The target is a putative Se/S carrier protein-like domain-containing protein from Eubacteriales.

Target sequence: MKNYYILFANYTEGLLLHDLLKANGHKARISPTPRTIQGSVPCGMSLLVKEEDIEGVKACIEENKAVYHDIVETECLIKSDRNKFC

Starting nanobody, numbered sequentially along the chain: QVQLVESGGGLVQAGGSLRLSCAASGSRDGVIMMGWYRQAPGKERELVAAIIFLTYTNYADSVKGRFTISRDNAKNTVYLQMNSLKPEDTAVYYCNFGLEPSEDDGEPDDQYWGKGTPVTVSS

Nothing here is measured: all structures and outcomes are computational predictions.

Trial 1 makes F53R+Y56K+E103P+D110E. In CDR2, F53 rests against the target's Y11, I30, S31, P32 and M45, and Y56 against Y11. In CDR3, E103 has no steady partner, while D110 forms a salt bridge with the target's K22 and touches R29. Where these mutations are made, predicted affinity slips. No reliable pose emerges, perhaps because charges replace aromatic rings on a largely nonpolar patch.

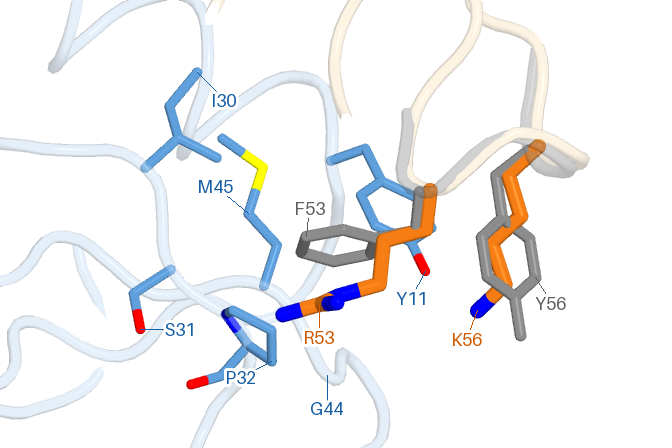
F53R+Y56K overlaid on the earlier pose near target Y11, I30, P32 and M45, with old side chains gray, new ones orange and target residues blue. Throughout, dashed lines are the polar contacts of just the one model drawn; the text counts only contacts that most of the models share.

Trial 2 tries L99Q+E103N+E107R+D110Y in CDR3. L99 and E103 lack steady contacts, E107 grazes the target's K27, and D110 pairs with K22. The predicted affinity trails the incumbent's. The pose is uncertain; losing acidic groups and adding arginine may suit this basic surface poorly.

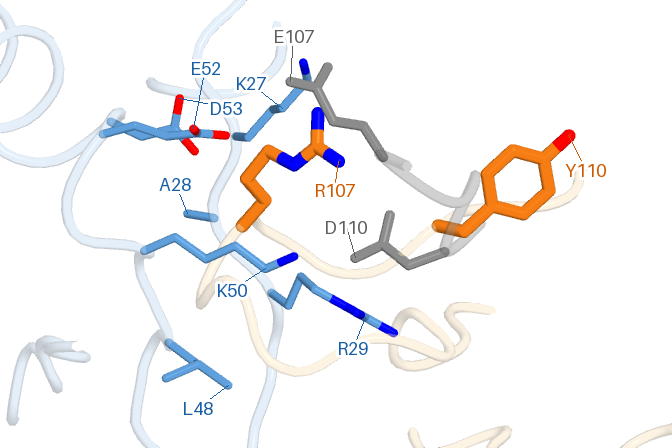
D110Y+E107R overlaid on the earlier pose near target K27, R29 and K50.

Trial 3, S102R+D110L, changes a serine that brushes the target's R29 and R82, along with the aspartate paired with K22. Once these are introduced, the nanobody becomes a weaker binder in the model. Its placement is unresolved. Leucine cannot form the salt bridge, and the new arginine may be repelled by the target's own.

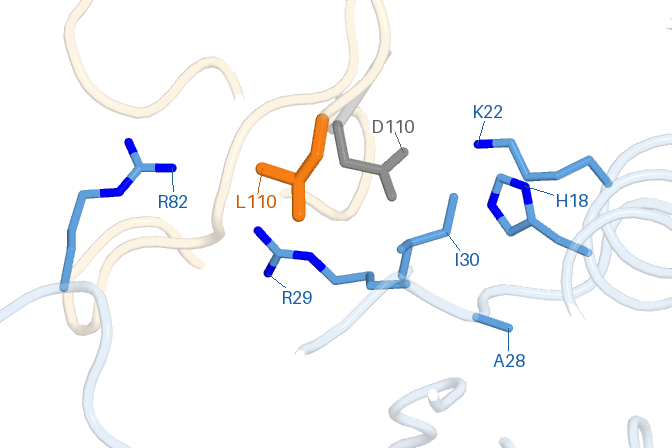
D110L overlaid on the earlier pose near target H18, K22 and R29.

Trial 4 makes P108D+Q111T in CDR3, where P108 has no steady partner and Q111 skims the target's H18 and K22. Afterwards, the binder is predicted to hold on more tightly than the incumbent, and both mutations are kept. Contacts at these positions are unchanged and do not explain the gain, though extra negative charge may help.

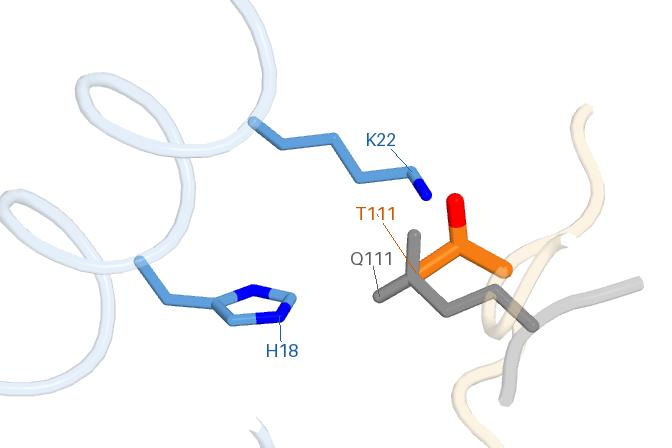
Q111T beside target H18 and K22.

Trial 5 tests D104G+E107D. D104 has no steady contact, and E107 grazes the target's K27. Predicted affinity shows no real departure from the incumbent, which stays. G104 brushes the target's K84 and D107 loses touch with K27, suggesting that neither position contributes much in this pose.

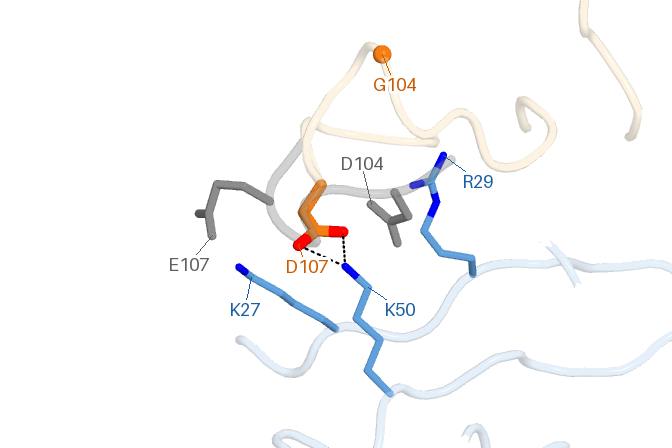
D104G+E107D near target K27, R29 and K50, with the old binder overlaid on the new pose.

Trial 6 makes I52L+F53L in CDR2. I52 lies against the target's Y11 and L15, and F53 covers I30, S31, P32 and M45. With these substitutions, predicted affinity falls steeply. No dependable pose is found. Leucine is still hydrophobic, so shape probably matters at one or both positions.

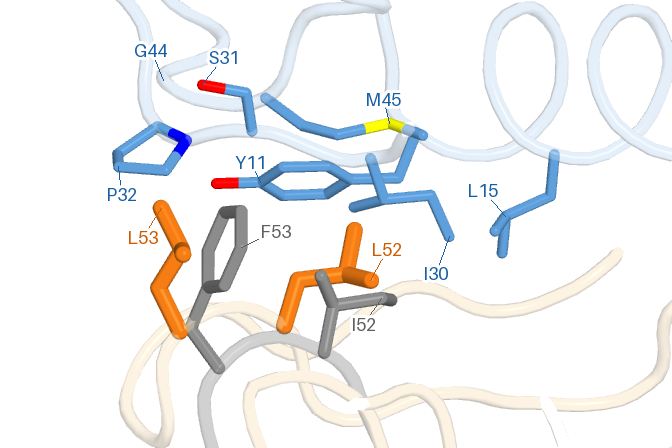
I52L+F53L near target Y11, L15, I30, P32 and M45.

Trial 7 introduces Y56I+L99E. Y56 leans on the target's Y11, and L99 just reaches R29. The predicted affinity far exceeds the incumbent's, and both mutations carry forward. I56 still meets Y11, E99 has no steady partner, and the pose shifts. The binder's D108 now forms a salt bridge with the target's K22, touches K27 and hydrogen-bonds to the A28 backbone. Meanwhile the binder's M33 leaves I30, E100 loses its backbone hydrogen bond to R29, and D110 releases K22. The gain may come from this reseating.

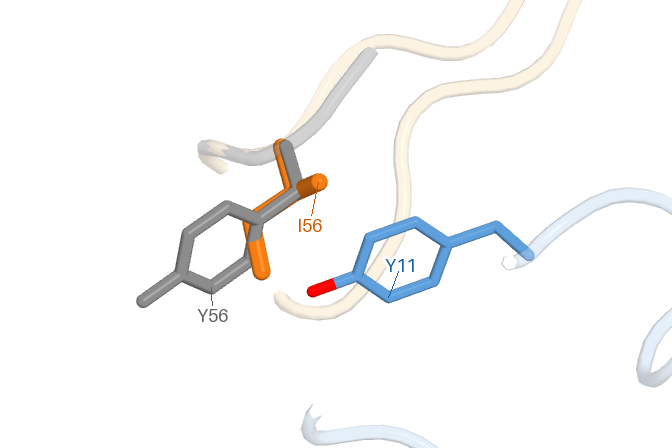
Y56I beside target Y11.

Trial 8 makes I52Y+D108Y. I52 contacts the target's Y11 and L15, while D108 engages K22, K27 and A28. Once both tyrosines are in, the nanobody becomes a much weaker binder by prediction. The pose is unreliable, plausibly because one ring crowds the CDR2 contact and the other removes a salt bridge.

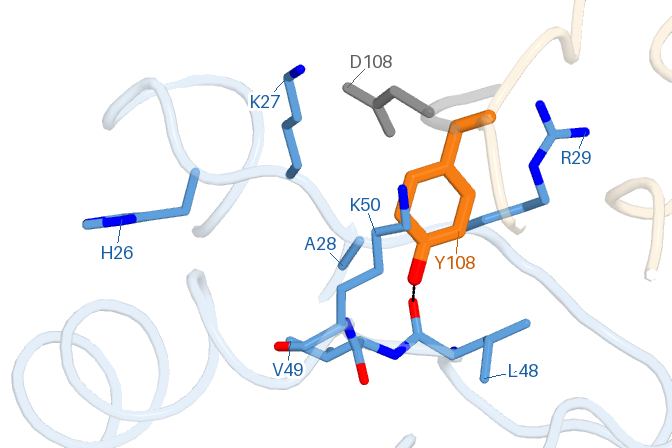
D108Y near target K27, A28 and R29.

Trial 9 tests D109S+T111H in CDR3. D109 forms a salt bridge with the target's K22, hydrogen-bonds to H18 and the I30 backbone, and touches R29; T111 rests on K22. After these mutations, the modelled hold is far looser than the incumbent's. S109 keeps the I30 bond and a backbone bond to K22 and adds one to A28, but loses H18, R29 and the salt bridge. H111 takes over H18 and the binder's D110 pairs with K22, while framework Y37 loses packing against the target's D19. These replacements apparently fail to compensate.

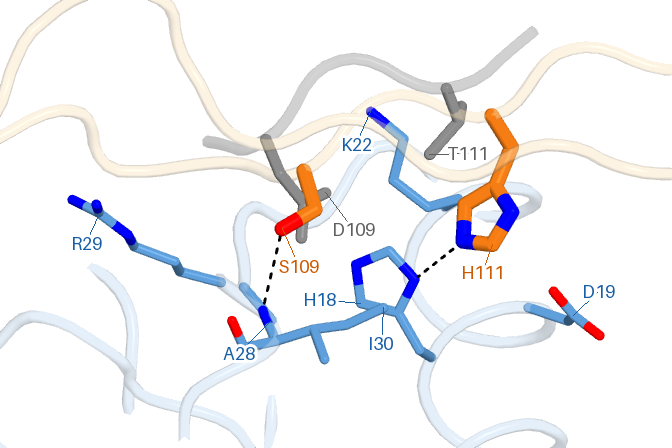
D109S+T111H near target H18, K22, A28 and I30.

Trial 10 makes I52T+P101N. I52 sits on the target's Y11 and L15, and P101, in CDR3, on R29. The affinity prediction is a large decline from the incumbent. No trustworthy pose results; threonine offers less nonpolar surface, and losing proline may loosen the loop.

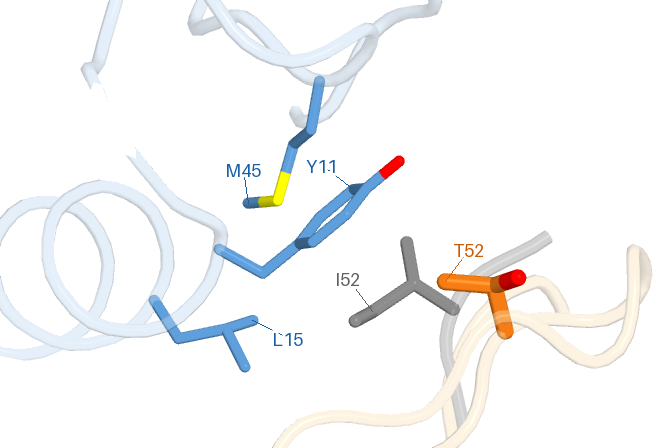
I52T overlaid on the earlier pose near target Y11, L15 and M45.

Trial 11 combines A50V+F53P+P101N+D104V. A50 grazes the target's L15, F53 covers the patch around P32, P101 meets R29, and D104 brushes K84. Where these changes are made, predicted affinity drops sharply. The pose is unresolved. Trading the aromatic ring for a backbone-constraining proline is one plausible cause among several.

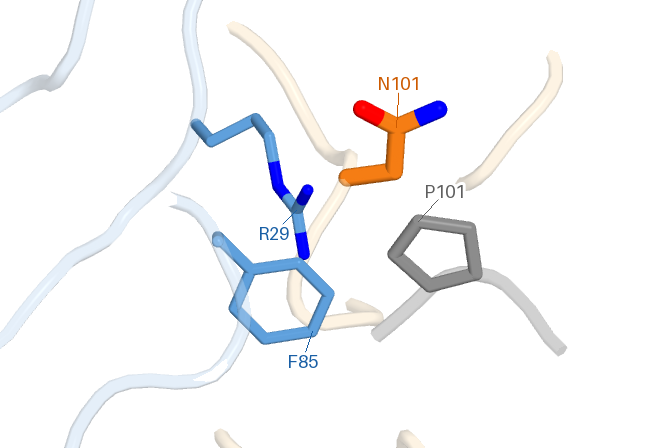
P101N overlaid on the earlier pose near target R29 and F85.

Trial 12 makes I32V+D109N. I32, in CDR1, touches the target's I30, and D109 engages H18, K22, R29 and I30. The computed affinity exceeds the incumbent's, and both mutations are kept. V32 still touches I30. N109 gives up the salt bridge but keeps its hydrogen bonds and adds packing against H18 and I30, suggesting that shape and hydrogen bonding matter more here than charge. The binder's M33 reaches the target's L15, E100 and the G106 backbone engage R29, and D108 loses its bond to A28.

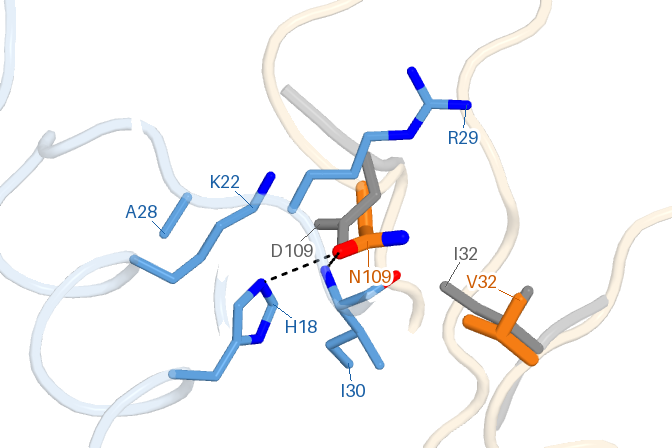
D109N+I32V near target H18, K22, R29 and I30.

Trial 13 tries F53H+T111S. F53 covers the target's I30, S31, P32 and M45, and T111 touches K22. With these in place, the nanobody is expected to be a far weaker binder. Its placement is uncertain. Histidine may be too small and polar for the patch, and serine lacks threonine's methyl group.

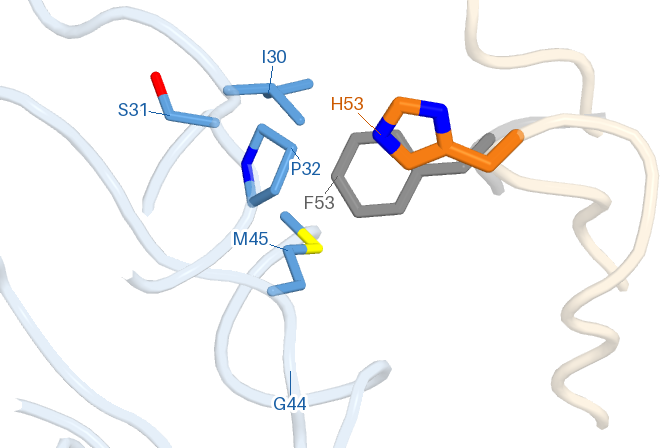
F53H overlaid on the earlier pose near target I30, S31, P32 and M45.

Trial 14 makes N58H+E100D+E107H+D108K. N58, in CDR2, touches the target's Y11 and hydrogen-bonds to T12. E100 pairs with the target's R29, D108 with K22, and E107 with K27 and K50, though it also lies near the acidic E52 and D53. Afterwards, the predicted grip is far looser than the incumbent's. No reliable pose appears; reversing the charge that faces K22 is a likely contributor.

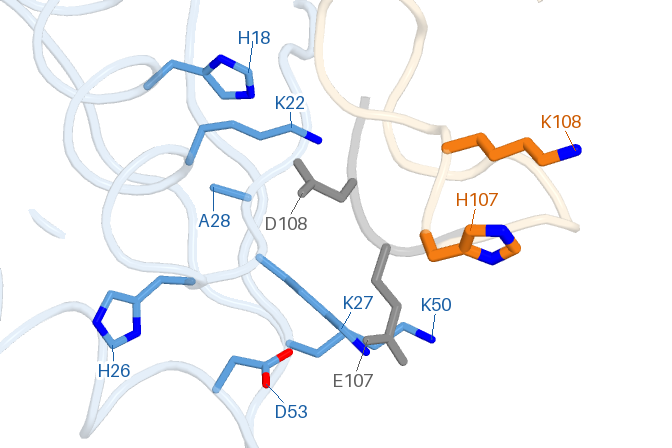
E107H+D108K overlaid on the earlier pose near target K22, K27 and K50.

Trial 15 makes N58H+G98I+S102E+E107F. N58 contacts the target's Y11 and T12, G98 and S102 have no steady partners, and E107 pairs with K27 and K50. Predicted affinity improves on the incumbent, and all these mutations carry forward. F107 nestles against the target's N3, L48, V49, K50 and F85, with backbone hydrogen bonds to A28 and R29. I98 meets H18 and I30, H58 adds a bond to the T12 backbone, and E102 stays free. The binder's R45 replaces Y37 at the target's D19, D104 and D105 pair with K84 and K79, and N109 loses packing against I30. Added nonpolar contact may outweigh the salt bridges surrendered.

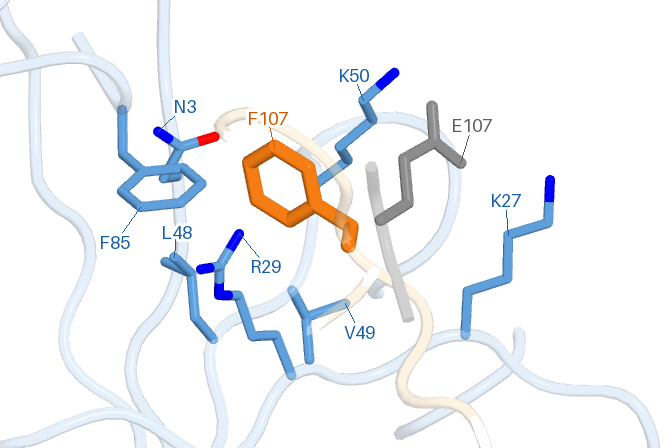
E107F among target N3, L48, V49, K50 and F85.

Trial 16 tests I52S+D104Y. I52 now touches the target's Y11 and M45, while D104 forms a salt bridge with K84 and a backbone hydrogen bond to R29. Where this pair is introduced, predicted affinity plunges. The pose is unresolved, possibly because a nonpolar contact and a charge pair go together.

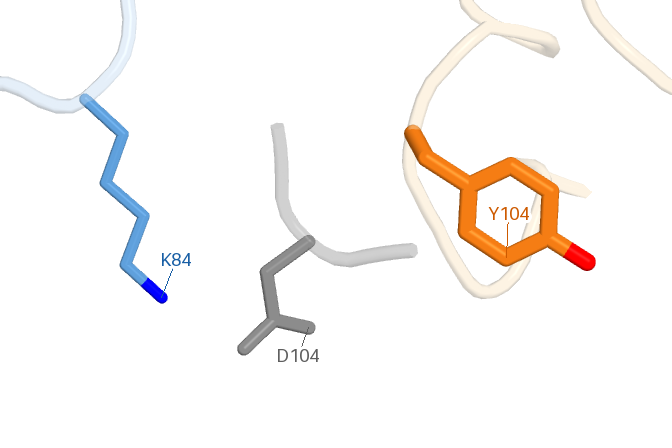
D104Y overlaid on the earlier pose near target K84.

Trial 17 makes F53W+G106T. F53 covers the target's I30, S31, P32 and M45, and the G106 backbone bonds to R29. The predicted affinity roughly equals that of the incumbent, which stays. W53 keeps all but I30, and T106 preserves the backbone bond. The binder's F107 and N109 gain contact with R29, while D105 trades the target's K79 for K50. A larger aromatic ring seems tolerated.

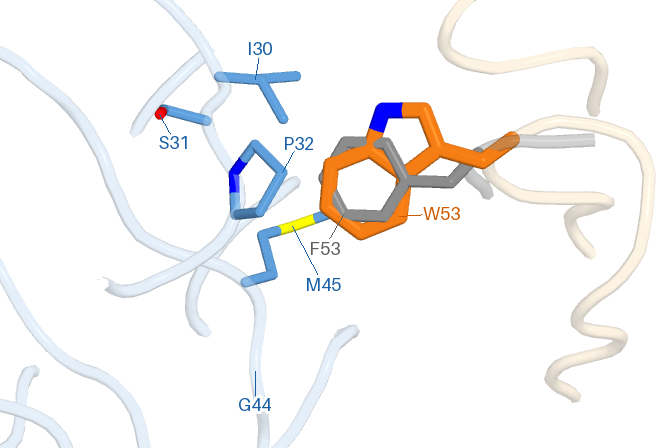
F53W near target I30, S31, P32 and M45.

Trial 18 tries A50Q+D104S. A50 grazes the target's L15, and D104 engages K84 and R29. Once these are introduced, the nanobody becomes a much weaker binder in the model. No dependable pose is found. Glutamine may crowd L15, and serine cannot keep the salt bridge that position 104 has acquired since trial 5.

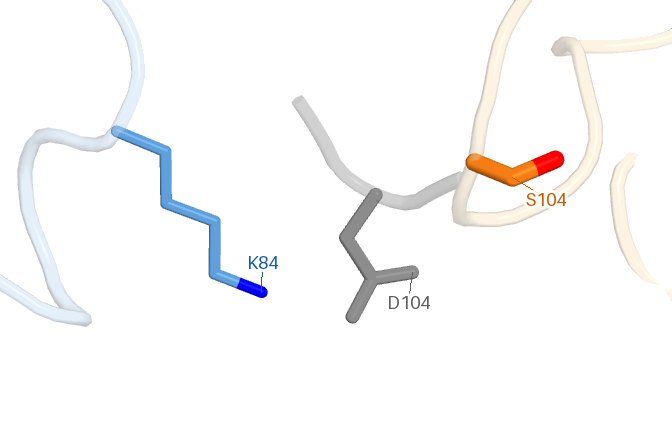
D104S overlaid on the earlier pose near target K84.

The best design overall comes from trial 15, with a confidently modelled interface and far better predicted binding than the start. It carries I32V+Y56I+N58H+G98I+L99E+S102E+E107F+P108D+D109N+Q111T.

Final sequence: QVQLVESGGGLVQAGGSLRLSCAASGSRDGVVMMGWYRQAPGKERELVAAIIFLTITHYADSVKGRFTISRDNAKNTVYLQMNSLKPEDTAVYYCNFIEEPEEDDGFDNDTYWGKGTPVTVSS

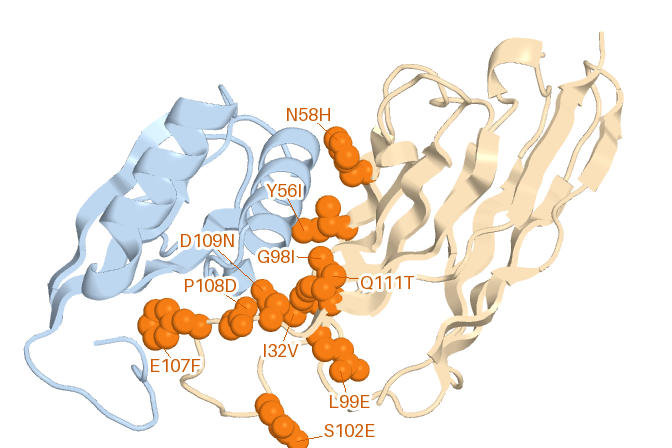
The final complex, with the target pale blue, the binder pale orange and side chains that differ from the start as orange spheres.

The predictions favor a binder that covers the target's nonpolar patches and offers acidic groups to its basic residues, although no mutation is tested alone. In CDR2, they favor isoleucine at 52 and 56 against the target's Y11, a large aromatic at 53 over P32 and M45, and a hydrogen-bonding residue at 58 for T12. In CDR3, they favor isoleucine at 98 by the target's H18 and I30, proline at 101 on R29, phenylalanine at 107 near L48 and F85, asparagine at 109 for H18 and the I30 backbone, and threonine at 111 by K22. Acidic side chains at binder positions 100, 104, 105 and 108 meet the target's R29, K84, K79 and K22, respectively. The predictions argue against replacing the binder's I52, putting small or charged residues at 53, enlarging A50, and adding positive charge to CDR3.